Target, a bacterial four-helix bundle protein: MSENEKLDNKEFAKILEKRTRTFAVSIIKLSGKLPNTTEGKVIKNQLTKSGTSIGANYREANRARSKADFRSKIKISESEASESQYWLEIILEMKWIKLEEMKIEIEEAGELLAIFTSIGKNLN

Starting nanobody (VHH), 116 residues: EVQLVESGGGLVQAGGSLRLFCAASGFTVRGKEMAWLRQAPGKRREWVALITRQSQTYYADSVKDRFTISRDNAKNTVSLQMNSLKPEDTAIYFCARVRPLLLLLWGQGTQVTVSS

Computed backbone of the complex, before any changes:
Amino acid sequence: MSENEKLDNKEFAKILEKRTRTFAVSIIKLSGKLPNTTEGKVIKNQLTKSGTSIGANYREANRARSKADFRSKIKISESEASESQYWLEIILEMKWIKLEEMKIEIEEAGELLAIFTSIGKNLN
Amino acid sequence: EVQLVESGGGLVQAGGSLRLFCAASGFTVRGKEMAWLRQAPGKRREWVALITRQSQTYYADSVKDRFTISRDNAKNTVSLQMNSLKPEDTAIYFCARVRPLLLLLWGQGTQVTVSS
Repeated sequence: MSENEKLDNKEFAKILEKRTRTFAVSIIKLSGKLPNTTEGKVIKNQLTKSGTSIGANYREANRARSKADFRSKIKISESEASESQYWLEIILEMKWIKLEEMKIEIEEAGELLAIFTSIGKNLN
Repeated sequence: EVQLVESGGGLVQAGGSLRLFCAASGFTVRGKEMAWLRQAPGKRREWVALITRQSQTYYADSVKDRFTISRDNAKNTVSLQMNSLKPEDTAIYFCARVRPLLLLLWGQGTQVTVSS
């Protein structure tokens, strides 16, 4: 019997909700550094939406009524993490924010994507 | 040979402090997600603290502001500083290398007993 099968996941879920909320706040602060041009405002809006939606959808997943509903919400969080990654890559290529000022957000977006991908796979 | 060995457990009175250590061998703790877990008698193992690859820290509500997880890359250890201990903190404490929702490696644990 695997030690993972005996683990109480309630505290893990609370920790991941906190982690995704921390990311959402970090994304909001980063988005404030974007230029006030038309294209900058579009990217600001899109990144803020996707970056904050990761945790919002995960919170809903933890209140899912069925395994299928949980998996569906996890896939949304995964998609929002991937989308956030894309917007961060665009910001870097436009040189709107220096890499050293957004490295934490870039790395965490990738970690959250991997986390939600892994959760989705473990639902078999 | 890859393993984690916990130490620093013992008996302490309520309100006291204790520091747990986790020595890693066969891999480096630098850049790894590491956690402390605990299991009280008759209870399931629960998450206590997490340190991410980027050294961000997260805690269970029951230990927040009392416990601190940290990493020492030079000594290849992870530690858990436990302050303001309560009888409900009595448990076997485990250090683990983790991937979310999955324990990759864990030690045999160290007993912490908090008397009133």

The site lay across the target's N-terminal helices and their connecting loop, roughly E3 to T22, and its C-terminal helix from about I104 onward. It combined a hydrophobic patch (L7, F12, I15, I115, I119) with a charged region (K18, R19, E107, E111). The nanobody's CDR2 faced the charges, while CDR3 and framework residues such as R45 and W47 covered much of the hydrophobic part. Numbering is sequential along each chain and follows no antibody scheme. All structures and binding effects here were computed, and none was measured.

The first variant was L102G, in CDR3, where the leucine only grazed target N4. It was predicted to be neutral, so the starting design stayed in place. The glycine lay loosely near target L7, binder L101 picked up packing against target N122, and the backbone of binder L103 lost its hydrogen bond to target N4. In this arrangement of the loop, the leucine side chain apparently contributed little.

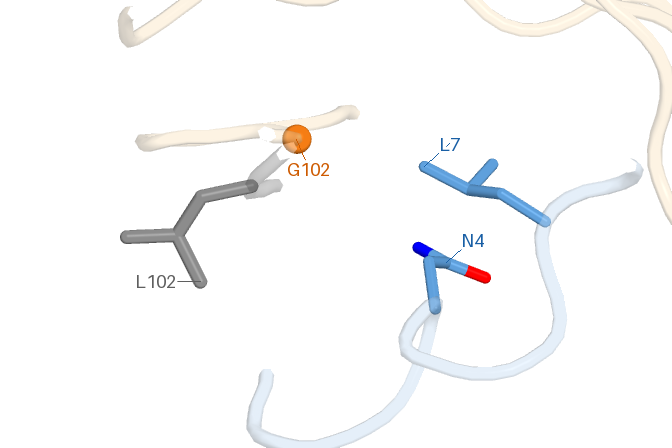
L102G near target N4 and L7, with the old side chain in gray, the new one in orange and target residues in blue. Only one of the repeated predictions is pictured each time, with dashes for its possible hydrogen bonds; the discussion ignores those that don't recur across predictions.

Q54S shortened a CDR2 glutamine that rested against target E107. This variant ranked lower and could not be placed on the target with confidence. Serine may be too short to supply the packing that glutamine provided.

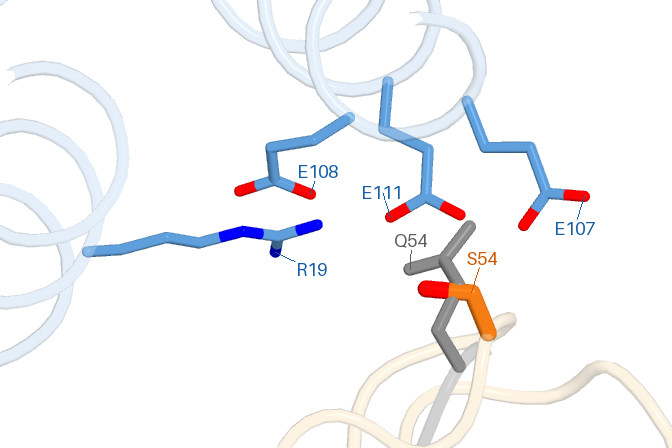
Q54S with target R19, E107, E108 and E111.

L103R replaced a CDR3 leucine that packed against target L7 and hydrogen bonded through its backbone to target N4. The calculation favored it, and it became the best design so far. The arginine itself found no stable partner on the target. Elsewhere, hydrogen bonds appeared from binder R44 to the backbone of target L7, from binder W47 to target N9, and from the binder L101 backbone to target S118. The salt bridge between binder R45 and target E3 was lost, as was the packing of binder W47 and P100 against target L7 and I115, respectively. The benefit was probably indirect, with a residue comfortable in water letting the loop and framework settle differently.

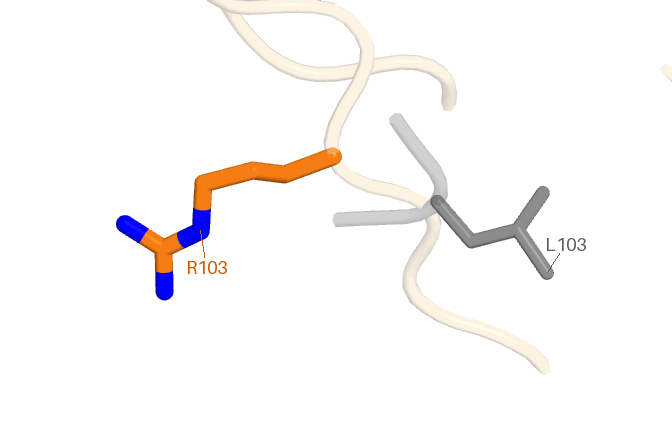
L103R, with the old binder laid onto the new pose and no target residue close enough to draw.

With R103 carried forward, Y58W enlarged a CDR2 tyrosine that lay against target I15, K18 and R19. The change was predicted to be strongly deleterious, and no reliable pose emerged. A tyrosine ring can sit well against isoleucine and the aliphatic stems of lysine and arginine, and the larger indole may not have fitted that space.

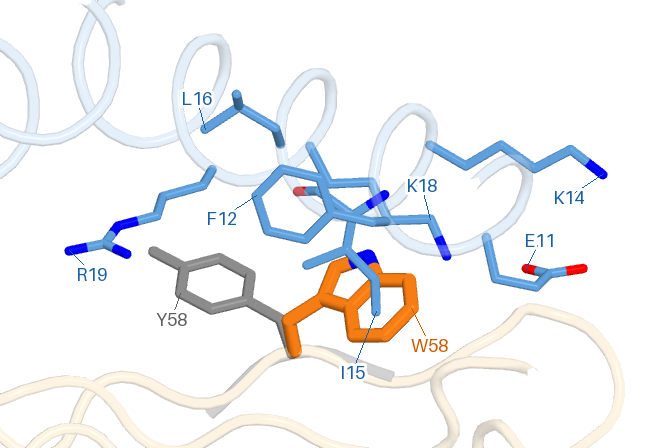
Y58W laid onto the earlier design's pose, among target residues including F12, I15, K18 and R19.

L104Q put a polar side chain at a CDR3 position where leucine made only glancing contact with target L7. It ranked far lower. The glutamine just reached target N4, and three hydrogen bonds disappeared: binder R44 to the target E5 backbone, binder W47 to target N9, and the binder L101 backbone to target S118. The leucine's own contact was too slight to explain this, so it may have been supporting the shape of CDR3.

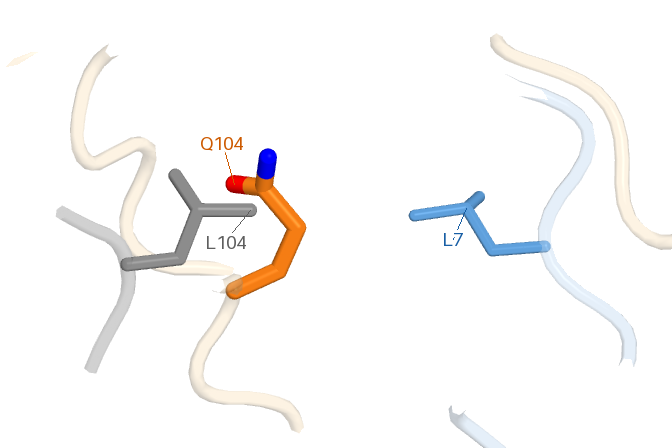
L104Q beside target L7.

E33Q removed the charge from a CDR1 glutamate that formed a salt bridge with target R19 but also sat near the negative charge of target E111. The change was predicted to be harmless, without enough gain to be kept. Glutamine hydrogen bonded to target R19, and binder L102 gained packing against target I115. Giving up the salt bridge and relieving the repulsion plausibly cancelled out.

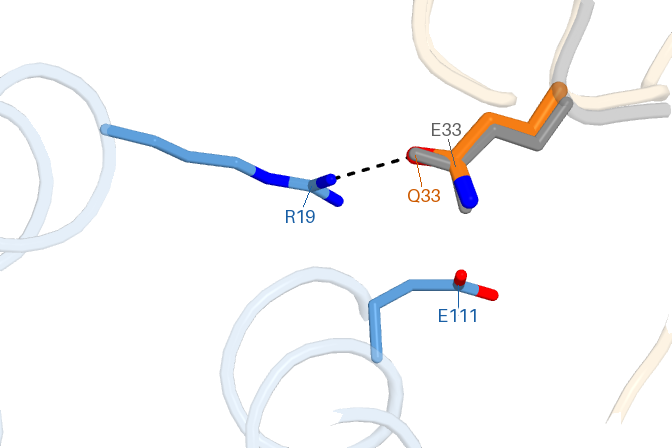
E33Q with target R19 and E111.

E33P exchanged the same glutamate, still paired with target R19, for proline. The calculation strongly disfavored it and gave no trustworthy placement. Since glutamine had been tolerated, loss of charge alone was an unlikely cause. Proline has no side-chain group to bond with the arginine, and it may also have distorted the backbone.

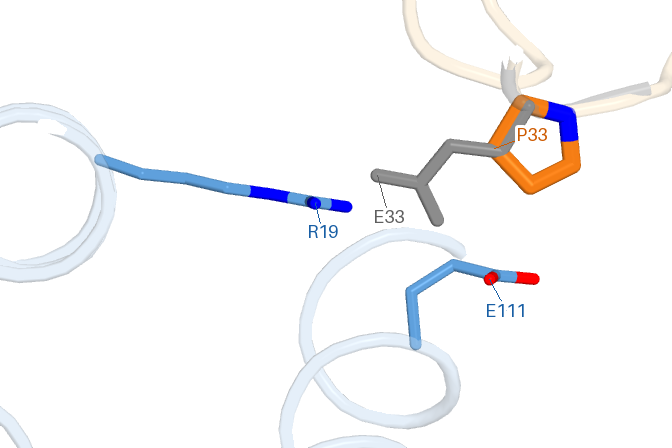
E33P laid onto the earlier design's pose, near target R19 and E111.

Y58E put an acid in place of the ring that packed against target I15, K18 and R19. This variant ranked far below the best design so far, and its pose was uncertain. Although glutamate could in principle pair with the two basic residues, it lacks a broad, flat packing surface. Together with the tryptophan result, this suggested a need for a ring of about tyrosine's size.

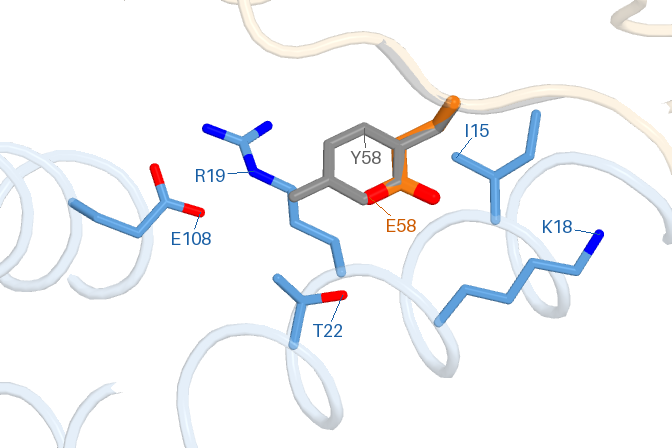
Y58E laid onto the earlier design's pose, with target I15, K18, R19, T22 and E108.

R53Y changed a CDR2 arginine that both packed against target E111 and formed a salt bridge with it. It was predicted to be very harmful, with no dependable model of the complex. Tyrosine retains bulk but has no positive charge, which probably mattered opposite this acidic stretch of helix.

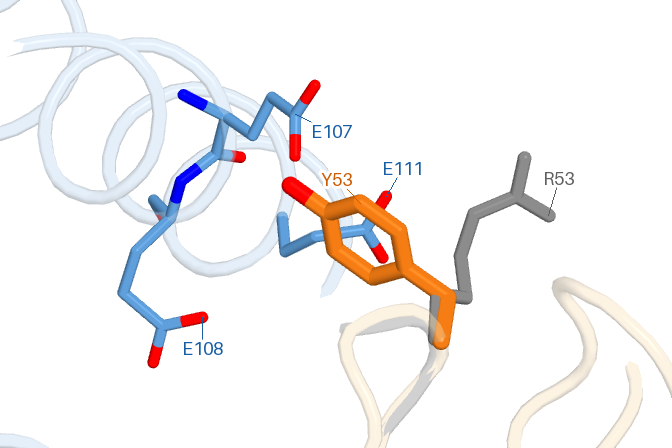
R53Y laid onto the earlier design's pose, facing target E107, E108 and E111.

L101D altered a CDR3 leucine that lay against target S118 and made backbone hydrogen bonds to target S118 and N122. The change was predicted to be beneficial, and D101 joined R103 in the best design so far. The aspartate only brushed target S118, but the backbone of binder P100 now hydrogen bonded to that serine, and binder L102 packed against target I115. A side chain that prefers solvent may have helped position its neighbors on the helix.

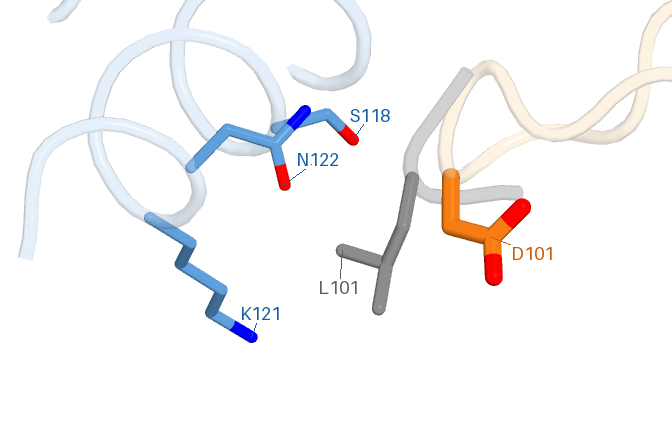
L101D with target S118, K121 and N122.

L102G was then made in this new background, where the leucine packed against target I115 and S118. It ranked far lower. Glycine made only faint contact with target K6, L7 and F12. Binder W47 traded its hydrogen bond to target N9 for packing against target E11 and I15, while binder R44 and A60 lost their packing against target K6 and E11, respectively. The same change had been neutral in the starting design, most likely because the leucine had not yet acquired a role at the interface.

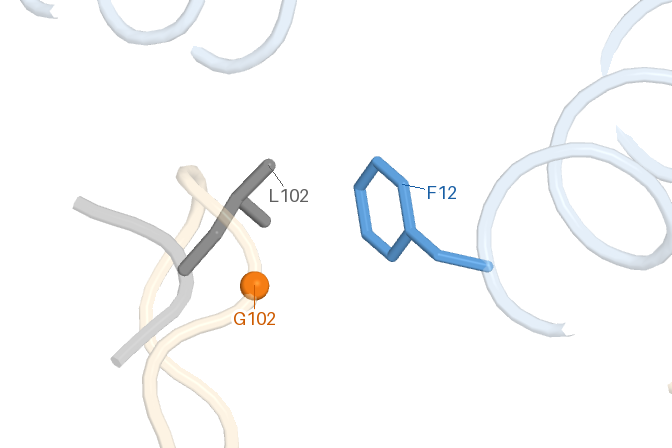
L102G near target F12, with the old binder laid onto the new pose.

L102Y substituted an aromatic ring for the leucine on target I115 and S118. The calculation disfavored it. The tyrosine reached target I15, L16 and I115 and hydrogen bonded to target R19, but the pose shifted. Binder D101 gained contacts with target S118 and N122, and binder W47 with target I15, whereas binder R44 and R45 lost contacts with target K6 and L7. Accommodating the ring seems to have cost more at the framework than it returned locally.

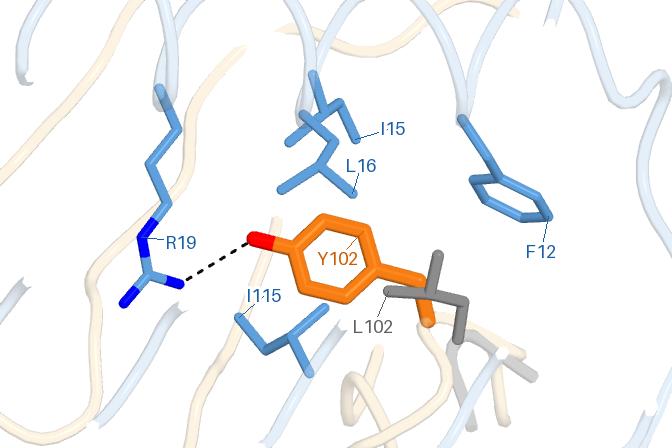
L102Y with target F12, I15, L16, R19 and I115, the old binder laid onto the new pose.

Q54K introduced a positive charge where the CDR2 glutamine rested against target E107. It was predicted to be deleterious. Lysine kept the packing and added a salt bridge to that glutamate, while binder W47 lost its hydrogen bond to target N9. The local contacts did not explain the result, although an exposed salt bridge often returns little once the cost of shedding water is paid.

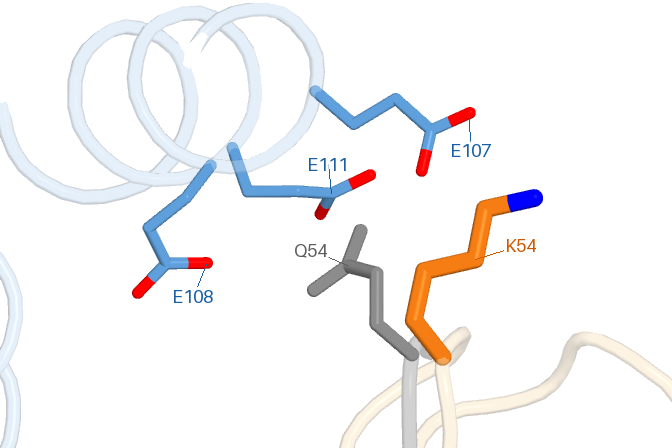
Q54K opposite target E107, E108 and E111.

Q56H changed another CDR2 glutamine, one in marginal contact with target T22, I104 and E108. The variant ranked lower. Histidine retained only a light touch on target I104. A flexible amide may suit this edge better than a ring, but such sparse contacts offered little evidence.

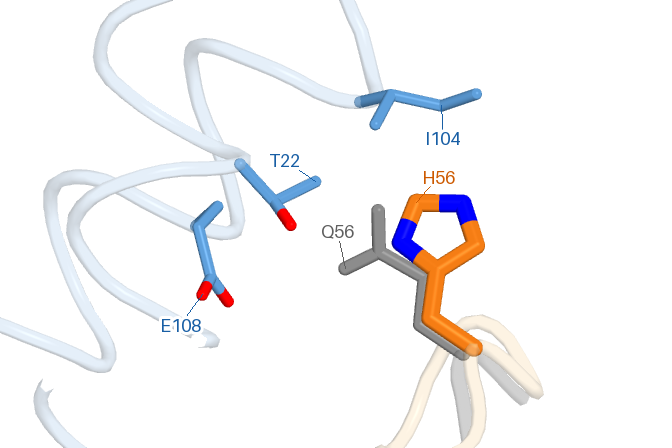
Q56H near target T22, I104 and E108.

L102V placed a shorter, beta-branched side chain where leucine met target I115 and S118. The calculation strongly disfavored this change. Valine packed against target F12 instead, and binder W47 gained contact with target E11. The hydrogen bonds from binder W47 to target N9 and from the binder P100 backbone to target S118 were both lost. Taken with glycine and tyrosine, this suggested that the position now depended on leucine's particular reach and shape.

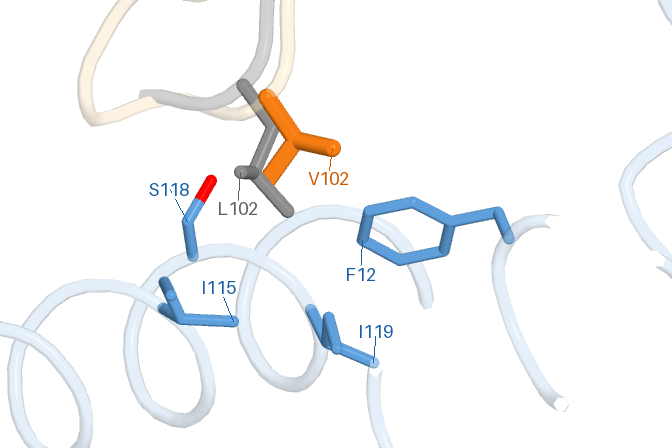
L102V among target F12, I115, S118 and I119.

R53D reversed the charge of the arginine paired with target E111. It was predicted to be highly deleterious, and no convincing pose was found. Aspartate would face target E107, E108 and E111, where repulsion is expected. Both replacements tried here removed the positive charge, consistent with an important salt bridge.

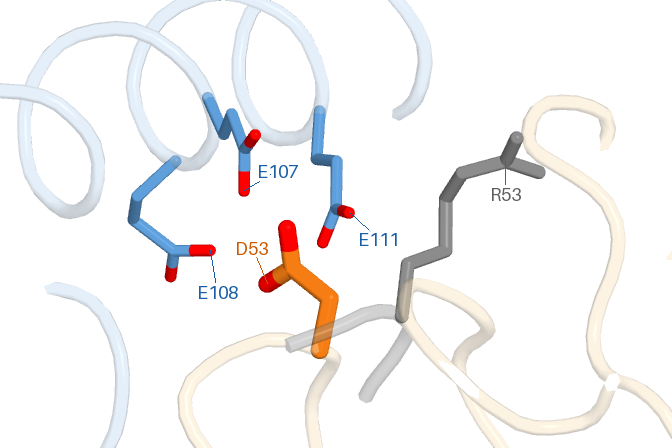
R53D with target E107, E108 and E111.

L104F enlarged the CDR3 leucine that now lightly touched target E3 and L7. It ranked far lower. Phenylalanine packed against target L7 and binder W47 gained contact with target I15, but binder R44 lost its packing against target K6 and D8 and its hydrogen bond to the target L7 backbone. A polar and an aromatic replacement had each disturbed framework contacts, so leucine may act as a spacer of suitable size and character.

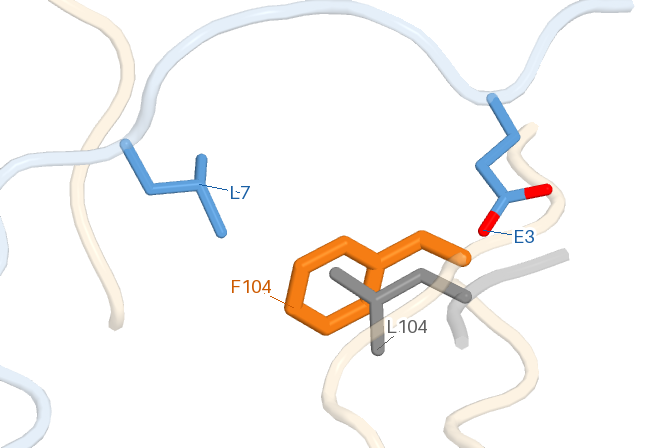
L104F beside target E3 and L7.

T52Y put a large ring at a CDR2 position where threonine sat against target R19. The change was predicted to be very harmful, and the complex could not be modelled with confidence. Crowding is a plausible reason, since binder E33 and Y58 also converged on that arginine.

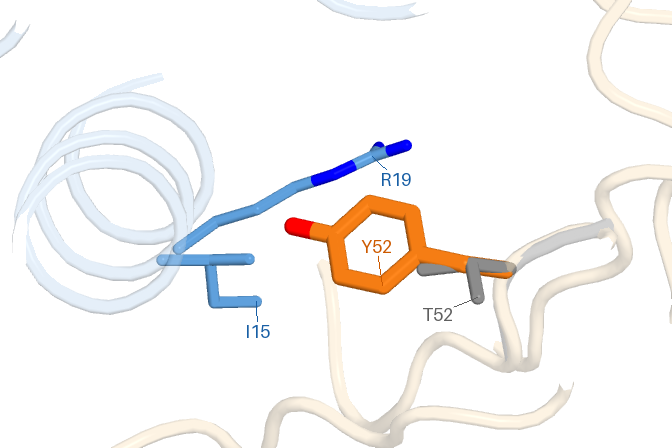
T52Y laid onto the earlier design's pose, near target I15 and R19.

The best design overall carried L101D and L103R. It ranked far higher than the starting nanobody, and its predicted interface was of moderate confidence.

Final sequence: EVQLVESGGGLVQAGGSLRLFCAASGFTVRGKEMAWLRQAPGKRREWVALITRQSQTYYADSVKDRFTISRDNAKNTVSLQMNSLKPEDTAIYFCARVRPDLRLLWGQGTQVTVSS

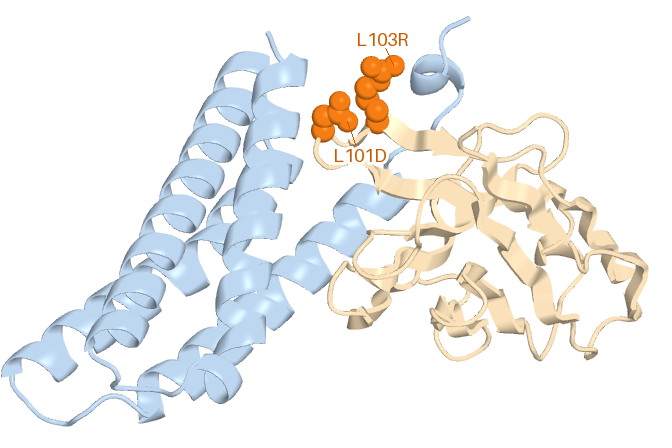
The whole final complex, with the target in pale blue, the binder in pale orange and the changed side chains, D101 and R103, as orange spheres.

On the charged side of this target, the predictions favor a positive arginine at binder position 53 against target E111, and a tyrosine at 58 lying across target I15, K18 and R19. Next to target R19, they favor a compact residue such as threonine at binder position 52 and a hydrogen bond acceptor, glutamate or glutamine, at 33. Glutamine was preferred to the alternatives tried at binder positions 54 and 56.

In CDR3, they favor leucine at 102 against target I115 and S118, flanked by aspartate at 101 and arginine at 103, which make little direct contact, and followed by leucine at 104. Framework residues R44, R45 and W47 held the target's K6 to F12 stretch in the model. They were never changed directly, but several lower-ranking variants lost some of their contacts.

The predictions argue against a bulky ring at binder position 52, proline at 33, loss of the positive charge at 53, and a larger ring or an acid at 58. They also argue against replacing binder L104, or L102 once it is seated on the helix. An added salt bridge or aromatic contact was not enough to raise a variant's rank when contacts elsewhere gave way.